# Side-chain swaps in a minibinder against 6-carboxytetrahydropterin synthase

Target, 6-carboxytetrahydropterin synthase from a Euryarchaeota archaeon: MLYRVAVRRDLIAQHFLEVPGPEGAVHSHSYVVELEFAGEELDDKGFLVDLDLMTEALVGTLERLRDNVLNELPAFRERLPSAENLARTIWEMIVPLLDTPAAMEATVTVWESGEARASYQREIGR

Starting minibinder, 63 residues: REEELLDALDPEEREMALEVMEEIKDPNTPEGREIFERKKEKNRKNKGMGYVAFVLKRIFGWR

Predicted starting complex, target first:
């Protein structure tokens, strides 16, 4: 059994397809991004991870991305900004910077629509 | 750890972070926190400032 805590925020950003012809035009995309931690135990205050900390991390990270052409950011130079790669990139921007002693794994989920999502999940080293 | 945290920032973001750190003599005082908020407001239109603020809080050890 694992405890889980999550926060989520909307992200509007732009991207383009790397294809020949006029379909290479920049277009906007709406995402919902969720940051989740999981673990078996809580800290001495009864928290798995502080939800306010998670919110600050997610909001600040998404501000870097919001209203940019994702293809042009250094993080996507060698990775196309698919929902999968967006989830991984956001995970990499947030999770290594946090001190989460009770958490065992973290997951970033990107909803590219109300019906489709991609996730990147890794164990946090202990 | 401070250098590792600063390395998470791109060059423009790192420049903003270092500028704030130089001005704040002691981050664990009301004066240091006021300087932080003033610099954050000064840069509010820079889309990297939210992430810079998050990283600086990790460096300062703030919750």
């Amino acid at each position: 059994m694992l405890y889980r805590v999550a926060v989520r925020r909307d992200l509007i950003a732009q991207h383009f397809l790397e294809v020949p012809g006029p379909e290479g035009a920049v277009h906007s995309h709406s995402y919902v991004v969720e940051l989740e931690f999981a673990g078996e135990e809580l800290d001495d205050k009864g928290f798995l991870v502080d939800l306010d900390l998670m919110t600050e991390a997610l909001v600040g990270t998404l501000e870097r991305l919001r209203d940019n052409v994702l293809n042009e950011l250094p993080a996507f130079r060698e990775r196309l900004p698919s929902a999968e790669n967006l989830a991984r990139t956001i995970w990499e921007m947030i999770v290594p910077l946090l001190d989460t002693p009770a958490a065992m794994e973290a997951t970033v989920t990107v909803w590219e629509s109300g019906e489709a999502r991609a996730s990147y999940q890794r164990e946090i080293g202990r | 750890r401070e250098e590792e945290l600063l390395d998470a920032l791109d060059p423009e973001e790192r420049e903003m972070a270092l500028e704030v750190m130089e001005e704040i003599k002691d981050p664990n005082t009301p004066e240091g926190r006021e300087i932080f908020e003033r610099k954050k407001e000064k840069n509010r239109k820079n889309k990297g400032m939210g992430y810079v603020a998050f990283v600086l809080k990790r460096i300062f050890g703030w919750r």

The target site combined a helical surface, including Glu56, Ala57, Gly60, Thr61, Glu63, Arg64, Met93 and Leu97, with loop residues such as Asp50, Arg66, Leu73, Pro74 and Leu98. The binder's first helix rested on target Leu97, and its fourth laid Tyr51 and Phe54 against the helical surface. Binder Glu13, Lys57 and Arg63 formed salt bridges with target Arg64, Glu56 and Asp50, respectively.

Each step applied swaps to the best design so far and was compared with it. All structures and effects on binding were computed, not measured.

## Step 1: E13Y, Y51R and R63L

With E13Y, Y51R and R63L, the binder was predicted to bind much more weakly. No reliable pose emerged. The swaps removed the charges behind the salt bridges to target Arg64 and Asp50, and replaced a ring that had lain against target Gly60, Thr61, Arg64, Met93 and Leu97. Any of these losses could have mattered, and the starting design was retained.

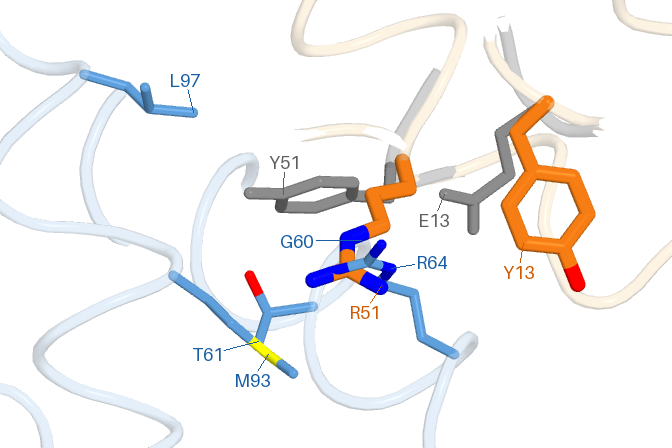
Y51R and E13Y overlaid on the earlier pose near target Gly60, Thr61, Arg64, Met93 and Leu97, with old side chains gray, new ones orange and target residues blue. The close-ups each come from a single predicted structure, whose polar contacts are dashed; the text follows the consensus of the predictions, so the two can differ.

## Step 2: D10W, F54W and R58Q

The variant carrying D10W, F54W and R58Q was predicted to bind more tightly. Binder Asp10, in a loop, had only grazed target Arg64, whereas tryptophan packed against Arg64, Leu73 and Pro74. Its broad indole plausibly suited both the nonpolar residues and the flat end of the arginine. Binder Trp54 added target Glu56 and Ile94 to the phenylalanine's contacts, while position 58 stayed peripheral. All three swaps were carried forward, their contributions unresolved.

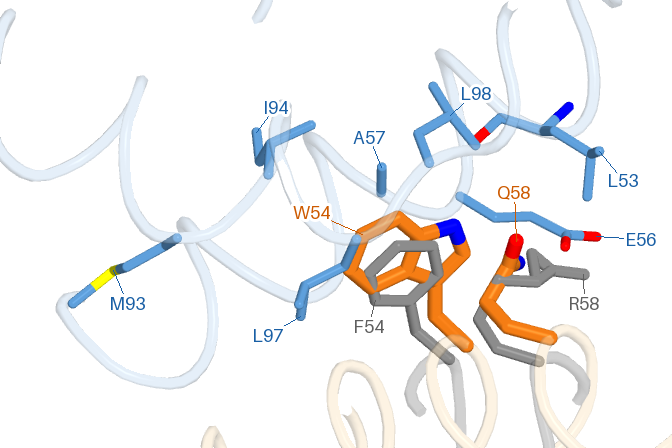
F54W and R58Q near target Leu53, Glu56, Ala57, Ile94, Leu97 and Leu98.

## Step 3: R1K and Y51Q

Much weaker binding was predicted for R1K with Y51Q, and the pair was dropped. The complex could not be modelled with confidence. Binder Arg1 had hydrogen-bonded to the backbone of target Pro96 and Leu97, and binder Tyr51 to that of Met93. Glutamine can also donate hydrogen bonds, but probably lacked the tyrosine's reach and packing surface.

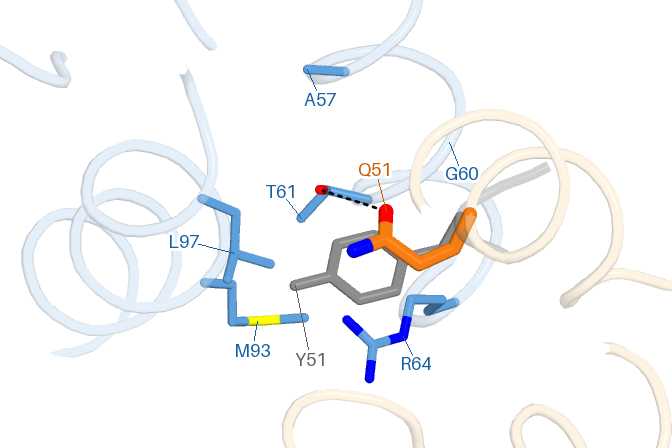
Y51Q beside target Gly60, Thr61, Arg64, Met93 and Leu97.

## Step 4: W10S, Y51F and W54F

Together, W10S, Y51F and W54F were predicted to weaken binding greatly. Binder Ser10 lost target Leu73 and Pro74 and only brushed Arg64. Binder Phe51 still packed against the helix but, lacking a hydroxyl, lost the hydrogen bond to target Met93, while binder Phe54 gave up target Glu56 and Ile94. A new salt bridge from binder Arg63 to target Asp43 apparently did not compensate, and nothing was kept.

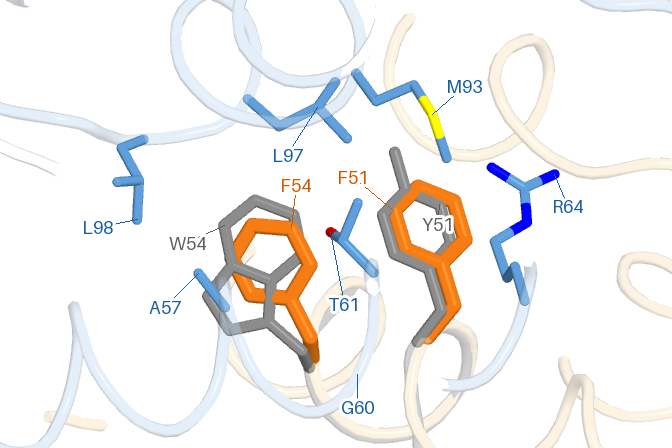
W54F and Y51F against target Ala57, Gly60, Thr61, Arg64, Met93, Leu97 and Leu98.

## Step 5: R1D, A8L and L9I

The combination of R1D, A8L and L9I was predicted to bind more weakly and was set aside. Binder Asp1 made no lasting contact, and position 9 remained marginal. Binder Leu8 kept the packing on target Leu97 and gained a backbone hydrogen bond to Arg64, while binder Trp10 reached target Met93. However, binder Leu5 lost its hold on target Leu97, suggesting that the first helix sat differently.

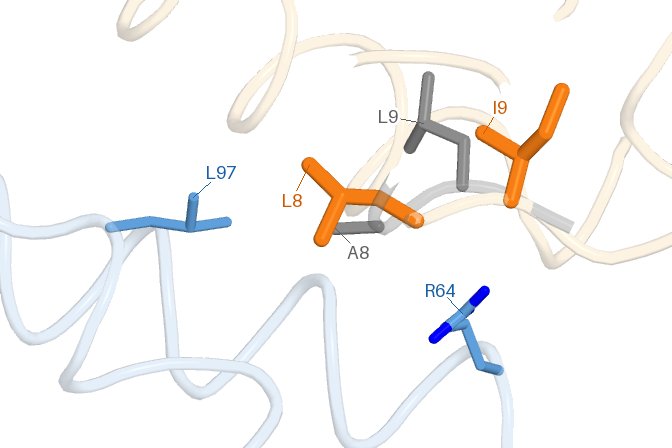
A8L and L9I near target Arg64 and Leu97.

## Step 6: L5M, K47L and G50A

Predicted binding was weaker with L5M, K47L and G50A, so none was adopted. Binder Met5 scarcely reached target Leu97, and binder Arg1 lost its hydrogen bond there. In the loop before the fourth helix, binder Lys47 had hydrogen-bonded to the backbone of target Arg66, which a leucine side chain cannot do. These losses may have outweighed the new packing of binder Ala50 on target Glu63.

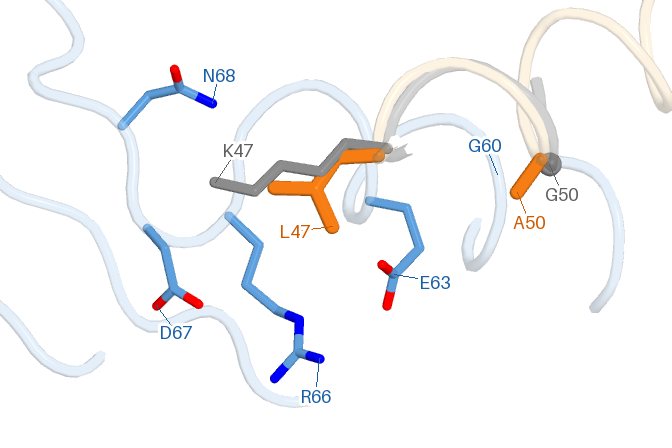
K47L and G50A near target Gly60, Glu63, Arg66, Asp67 and Asn68.

## Step 7: L5I, W10Y and K47E

The binder with L5I, W10Y and K47E was predicted to bind more weakly and was not retained. Binder Ile5 preserved packing on target Leu97, although binder Ala8 lost it. The smaller ring of binder Tyr10 covered target Arg64 and Pro74 but missed Leu73, and binder Glu47 traded the bond to target Arg66 for one to Asn68. New contacts from binder Glu13, Tyr51 and Gln58 apparently fell short of replacing these.

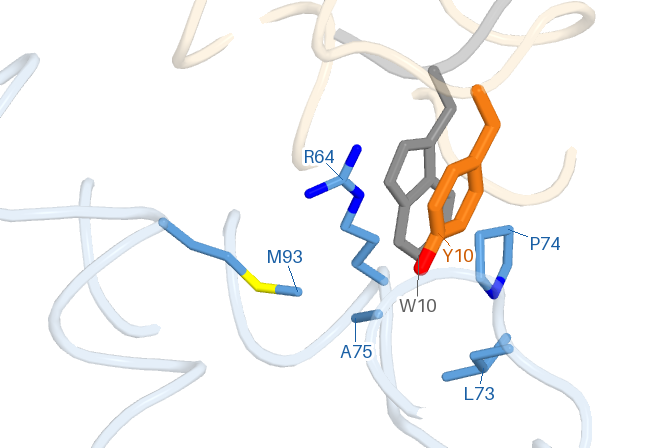
W10Y beside target Arg64, Leu73 and Pro74.

## Step 8: K47R and R63D

K47R and R63D yielded a variant predicted to bind more weakly, which was discarded. Binder Arg47 formed a salt bridge with target Glu63 and a main-chain hydrogen bond with Arg64, but lost the bond to Arg66. Binder position 63 made only light contact before and after, though an aspartate may have been unwelcome near target Asp50. The contacts alone did not clearly explain the decline.

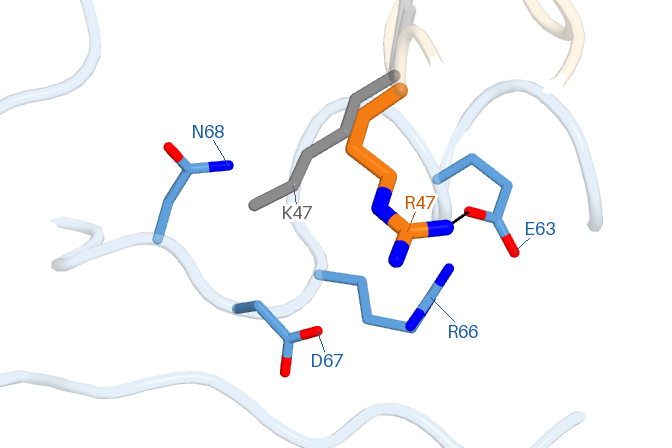
K47R near target Glu63, Arg66, Asp67 and Asn68.

## Step 9: W10N and K39E

A large loss of affinity was predicted for W10N with K39E, and both were abandoned. Binder position 39, in the third helix, had no stable target contact with either residue. Binder Asn10, like the earlier serine, left target Leu73 and Pro74 uncovered and only skimmed Arg64. Removing the indole was therefore the likelier cause, although an indirect effect of the charge reversal remained possible.

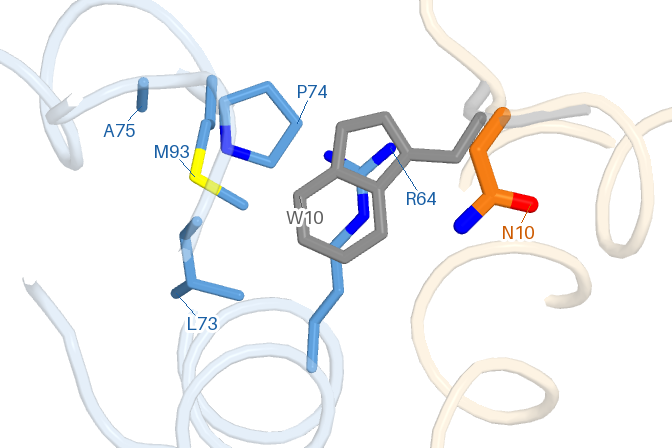
W10N beside target Arg64, Leu73 and Pro74.

## Step 10: E13M, K47R and K57L

With E13M, K47R and K57L, binding was predicted to be far weaker. No dependable pose was found, and the swaps were dropped. Methionine and leucine could not sustain the salt bridges to target Arg64 and Glu56, and the lysine that had bonded to target Arg66 was replaced too. These charged pairs may have helped to orient the binder.

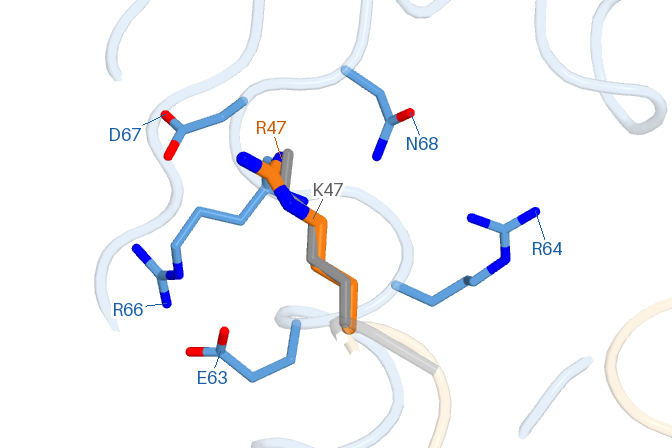
K47R near target Glu63, Arg64, Arg66, Asp67 and Asn68.

## Step 11: K39H and G50A

The pair K39H and G50A was predicted to bind more tightly and gave the new best design so far. Binder position 39 still had no stable contact. Binder Gly50 had merely grazed target Gly60, whereas alanine packed on Glu63. Its methyl group may have filled a small gap and steadied the fourth helix, since alanine favors helices more than glycine does. The weaker prediction in step 6 thus probably reflected the accompanying swaps.

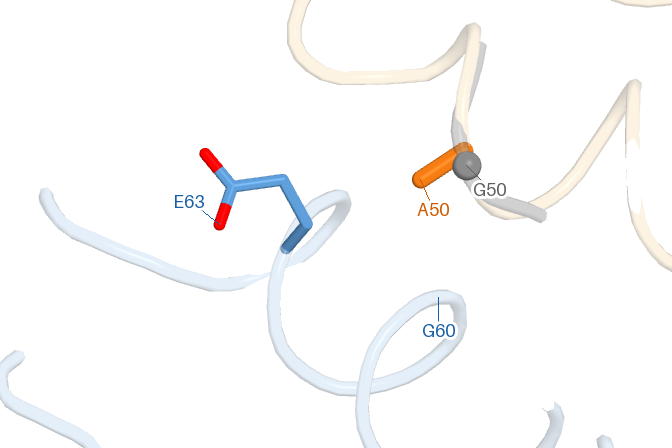
G50A beside target Gly60 and Glu63.

## Step 12: Y51K, K57E and Q58N

Y51K, K57E and Q58N, all in the fourth helix, were predicted to weaken binding sharply and were not kept. No credible pose was obtained. Lysine offered neither the ring nor the hydroxyl of binder Tyr51, and binder Glu57 placed a like charge where a salt bridge to target Glu56 had been. Binder Gln58 had made only glancing contacts, so its replacement probably mattered less.

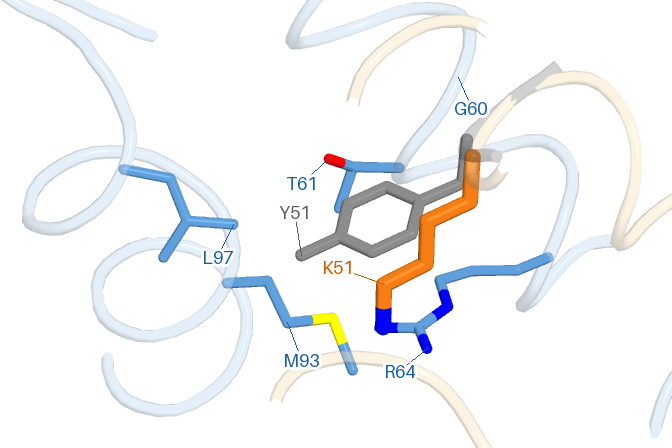
Y51K overlaid on the earlier pose near target Gly60, Thr61, Arg64, Met93 and Leu97.

## Step 13: R1F and A50K

Weaker binding was predicted for R1F with A50K, leaving the best design so far unchanged. Binder Phe1 lost the hydrogen bond to target Leu97. Binder Lys50 formed no salt bridge with target Glu63, instead losing that contact and lightly touching Val59 and Gly60. A long side chain seemed a poorer fit here than a methyl group.

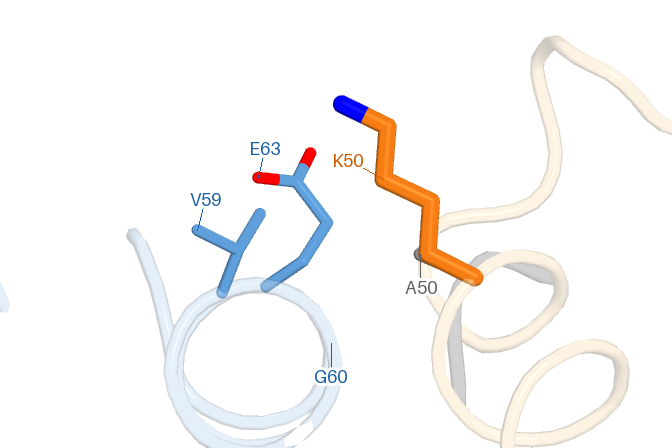
A50K near target Val59, Gly60 and Glu63.

## Step 14: R1P, W54F and W62Y

The variant with R1P, W54F and W62Y was predicted to bind more tightly, and all three swaps were carried forward. The contacts did not explain the gain. Binder Pro1 lost the bond to target Leu97, binder Phe54 kept target Ala57, Leu97 and Leu98 but lost Glu56 and Ile94, and binder position 62 remained without stable contact. Evidently neither Arg1 nor Trp54 was essential to the binder, which shifted suspicion in earlier steps toward the other swaps.

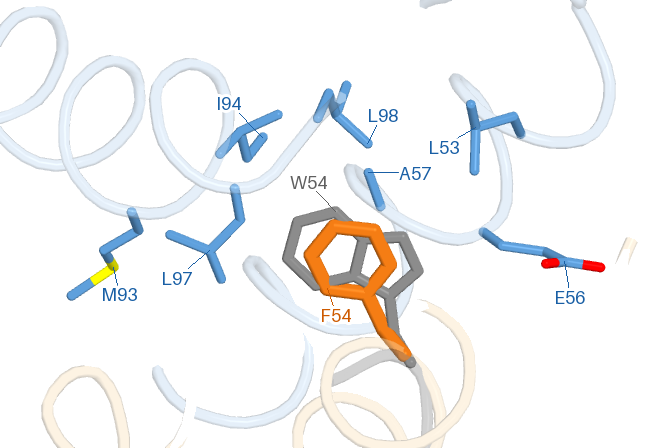
W54F among target Glu56, Ala57, Ile94, Leu97 and Leu98.

## Step 15: L9M, E13R and Y51F

L9M, E13R and Y51F produced a binder predicted to bind much more weakly, and they were discarded. Its pose was too uncertain to interpret. Binder Leu9 had been marginal, but E13R put a positive charge where glutamate had paired with target Arg64, and Y51F removed the hydroxyl suited to bonding with the backbone of target Met93. Either could have accounted for the loss.

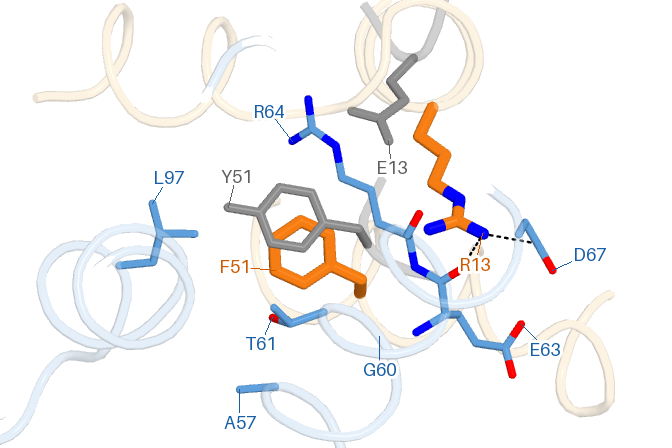
Y51F and E13R near target Gly60, Thr61, Glu63, Arg64, Asp67 and Leu97.

## Step 16: L5I, A8L and K47Y

After L5I, A8L and K47Y, the design was predicted to bind more weakly and was set aside. Binder positions 5 and 8 kept their contacts, and binder Tyr51 and Phe54 gained some packing. Binder Tyr47, however, lost the bond to target Arg66 and only brushed that region, making it the most visible candidate for the decline.

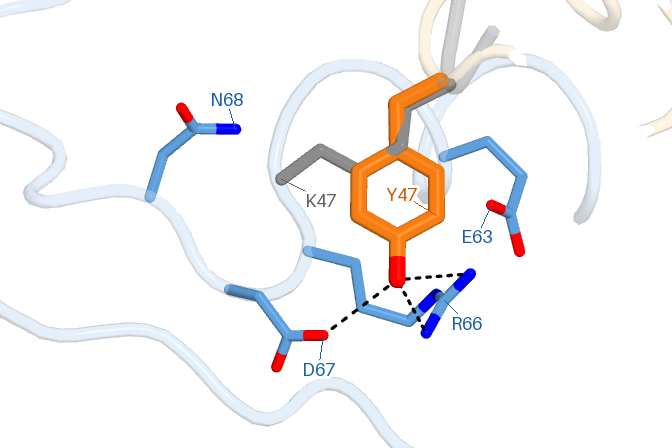
K47Y near target Glu63, Arg66 and Asp67.

## Step 17: K47Y and R63E

For K47Y with R63E, far weaker binding was predicted, and neither swap was kept. Binder Tyr47 hydrogen-bonded to target Asp67 in place of Arg66. Binder Glu63 lost the salt bridge to target Asp50 and made no stable contact. Both swaps removed positive charge facing acidic parts of the target, which may explain the size of the drop.

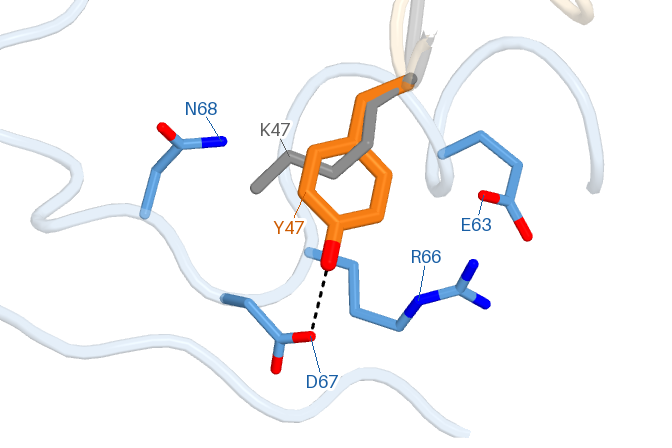
K47Y beside target Glu63, Arg66, Asp67 and Asn68.

## The resulting design

The best design overall came from step 14: PEEELLDALWPEEREMALEVMEEIKDPNTPEGREIFERHKEKNRKNKGMAYVAFVLKQIFGYR

It differed from the start by R1P, D10W, K39H, G50A, R58Q and W62Y. It was predicted to bind much more tightly than the starting binder, with a confidently modelled interface.

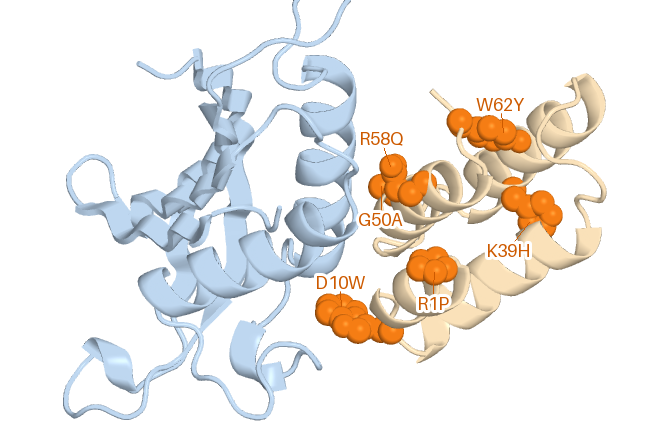
The final complex, with the target pale blue, the binder pale orange and side chains that differ from the start as orange spheres.

## What the target wants from a binder

Because swaps were always combined, these preferences are inferences. The predictions favored two aromatic anchors on the binder: Trp10 across target Arg64, Leu73 and Pro74, and Tyr51 along target Gly60, Thr61 and Arg64, hydrogen-bonded to the backbone of Met93. Every variant replacing either was predicted to bind more weakly, even with another aromatic residue. Binder position 54 accepted phenylalanine or tryptophan against target Ala57, Leu97 and Leu98. Alanine suited binder position 50 beside target Glu63, and binder Leu5 and Ala8 were best left on target Leu97.

Around this core, the predictions favored binder Glu13 opposite target Arg64, Lys57 opposite target Glu56, Arg63 opposite target Asp50, and Lys47 at the backbone of target Arg66, where even arginine brought no benefit. They argued against neutralizing or reversing these charges, placing small polar residues at binder position 10, putting lysine at position 50, or removing the ring or hydroxyl of Tyr51.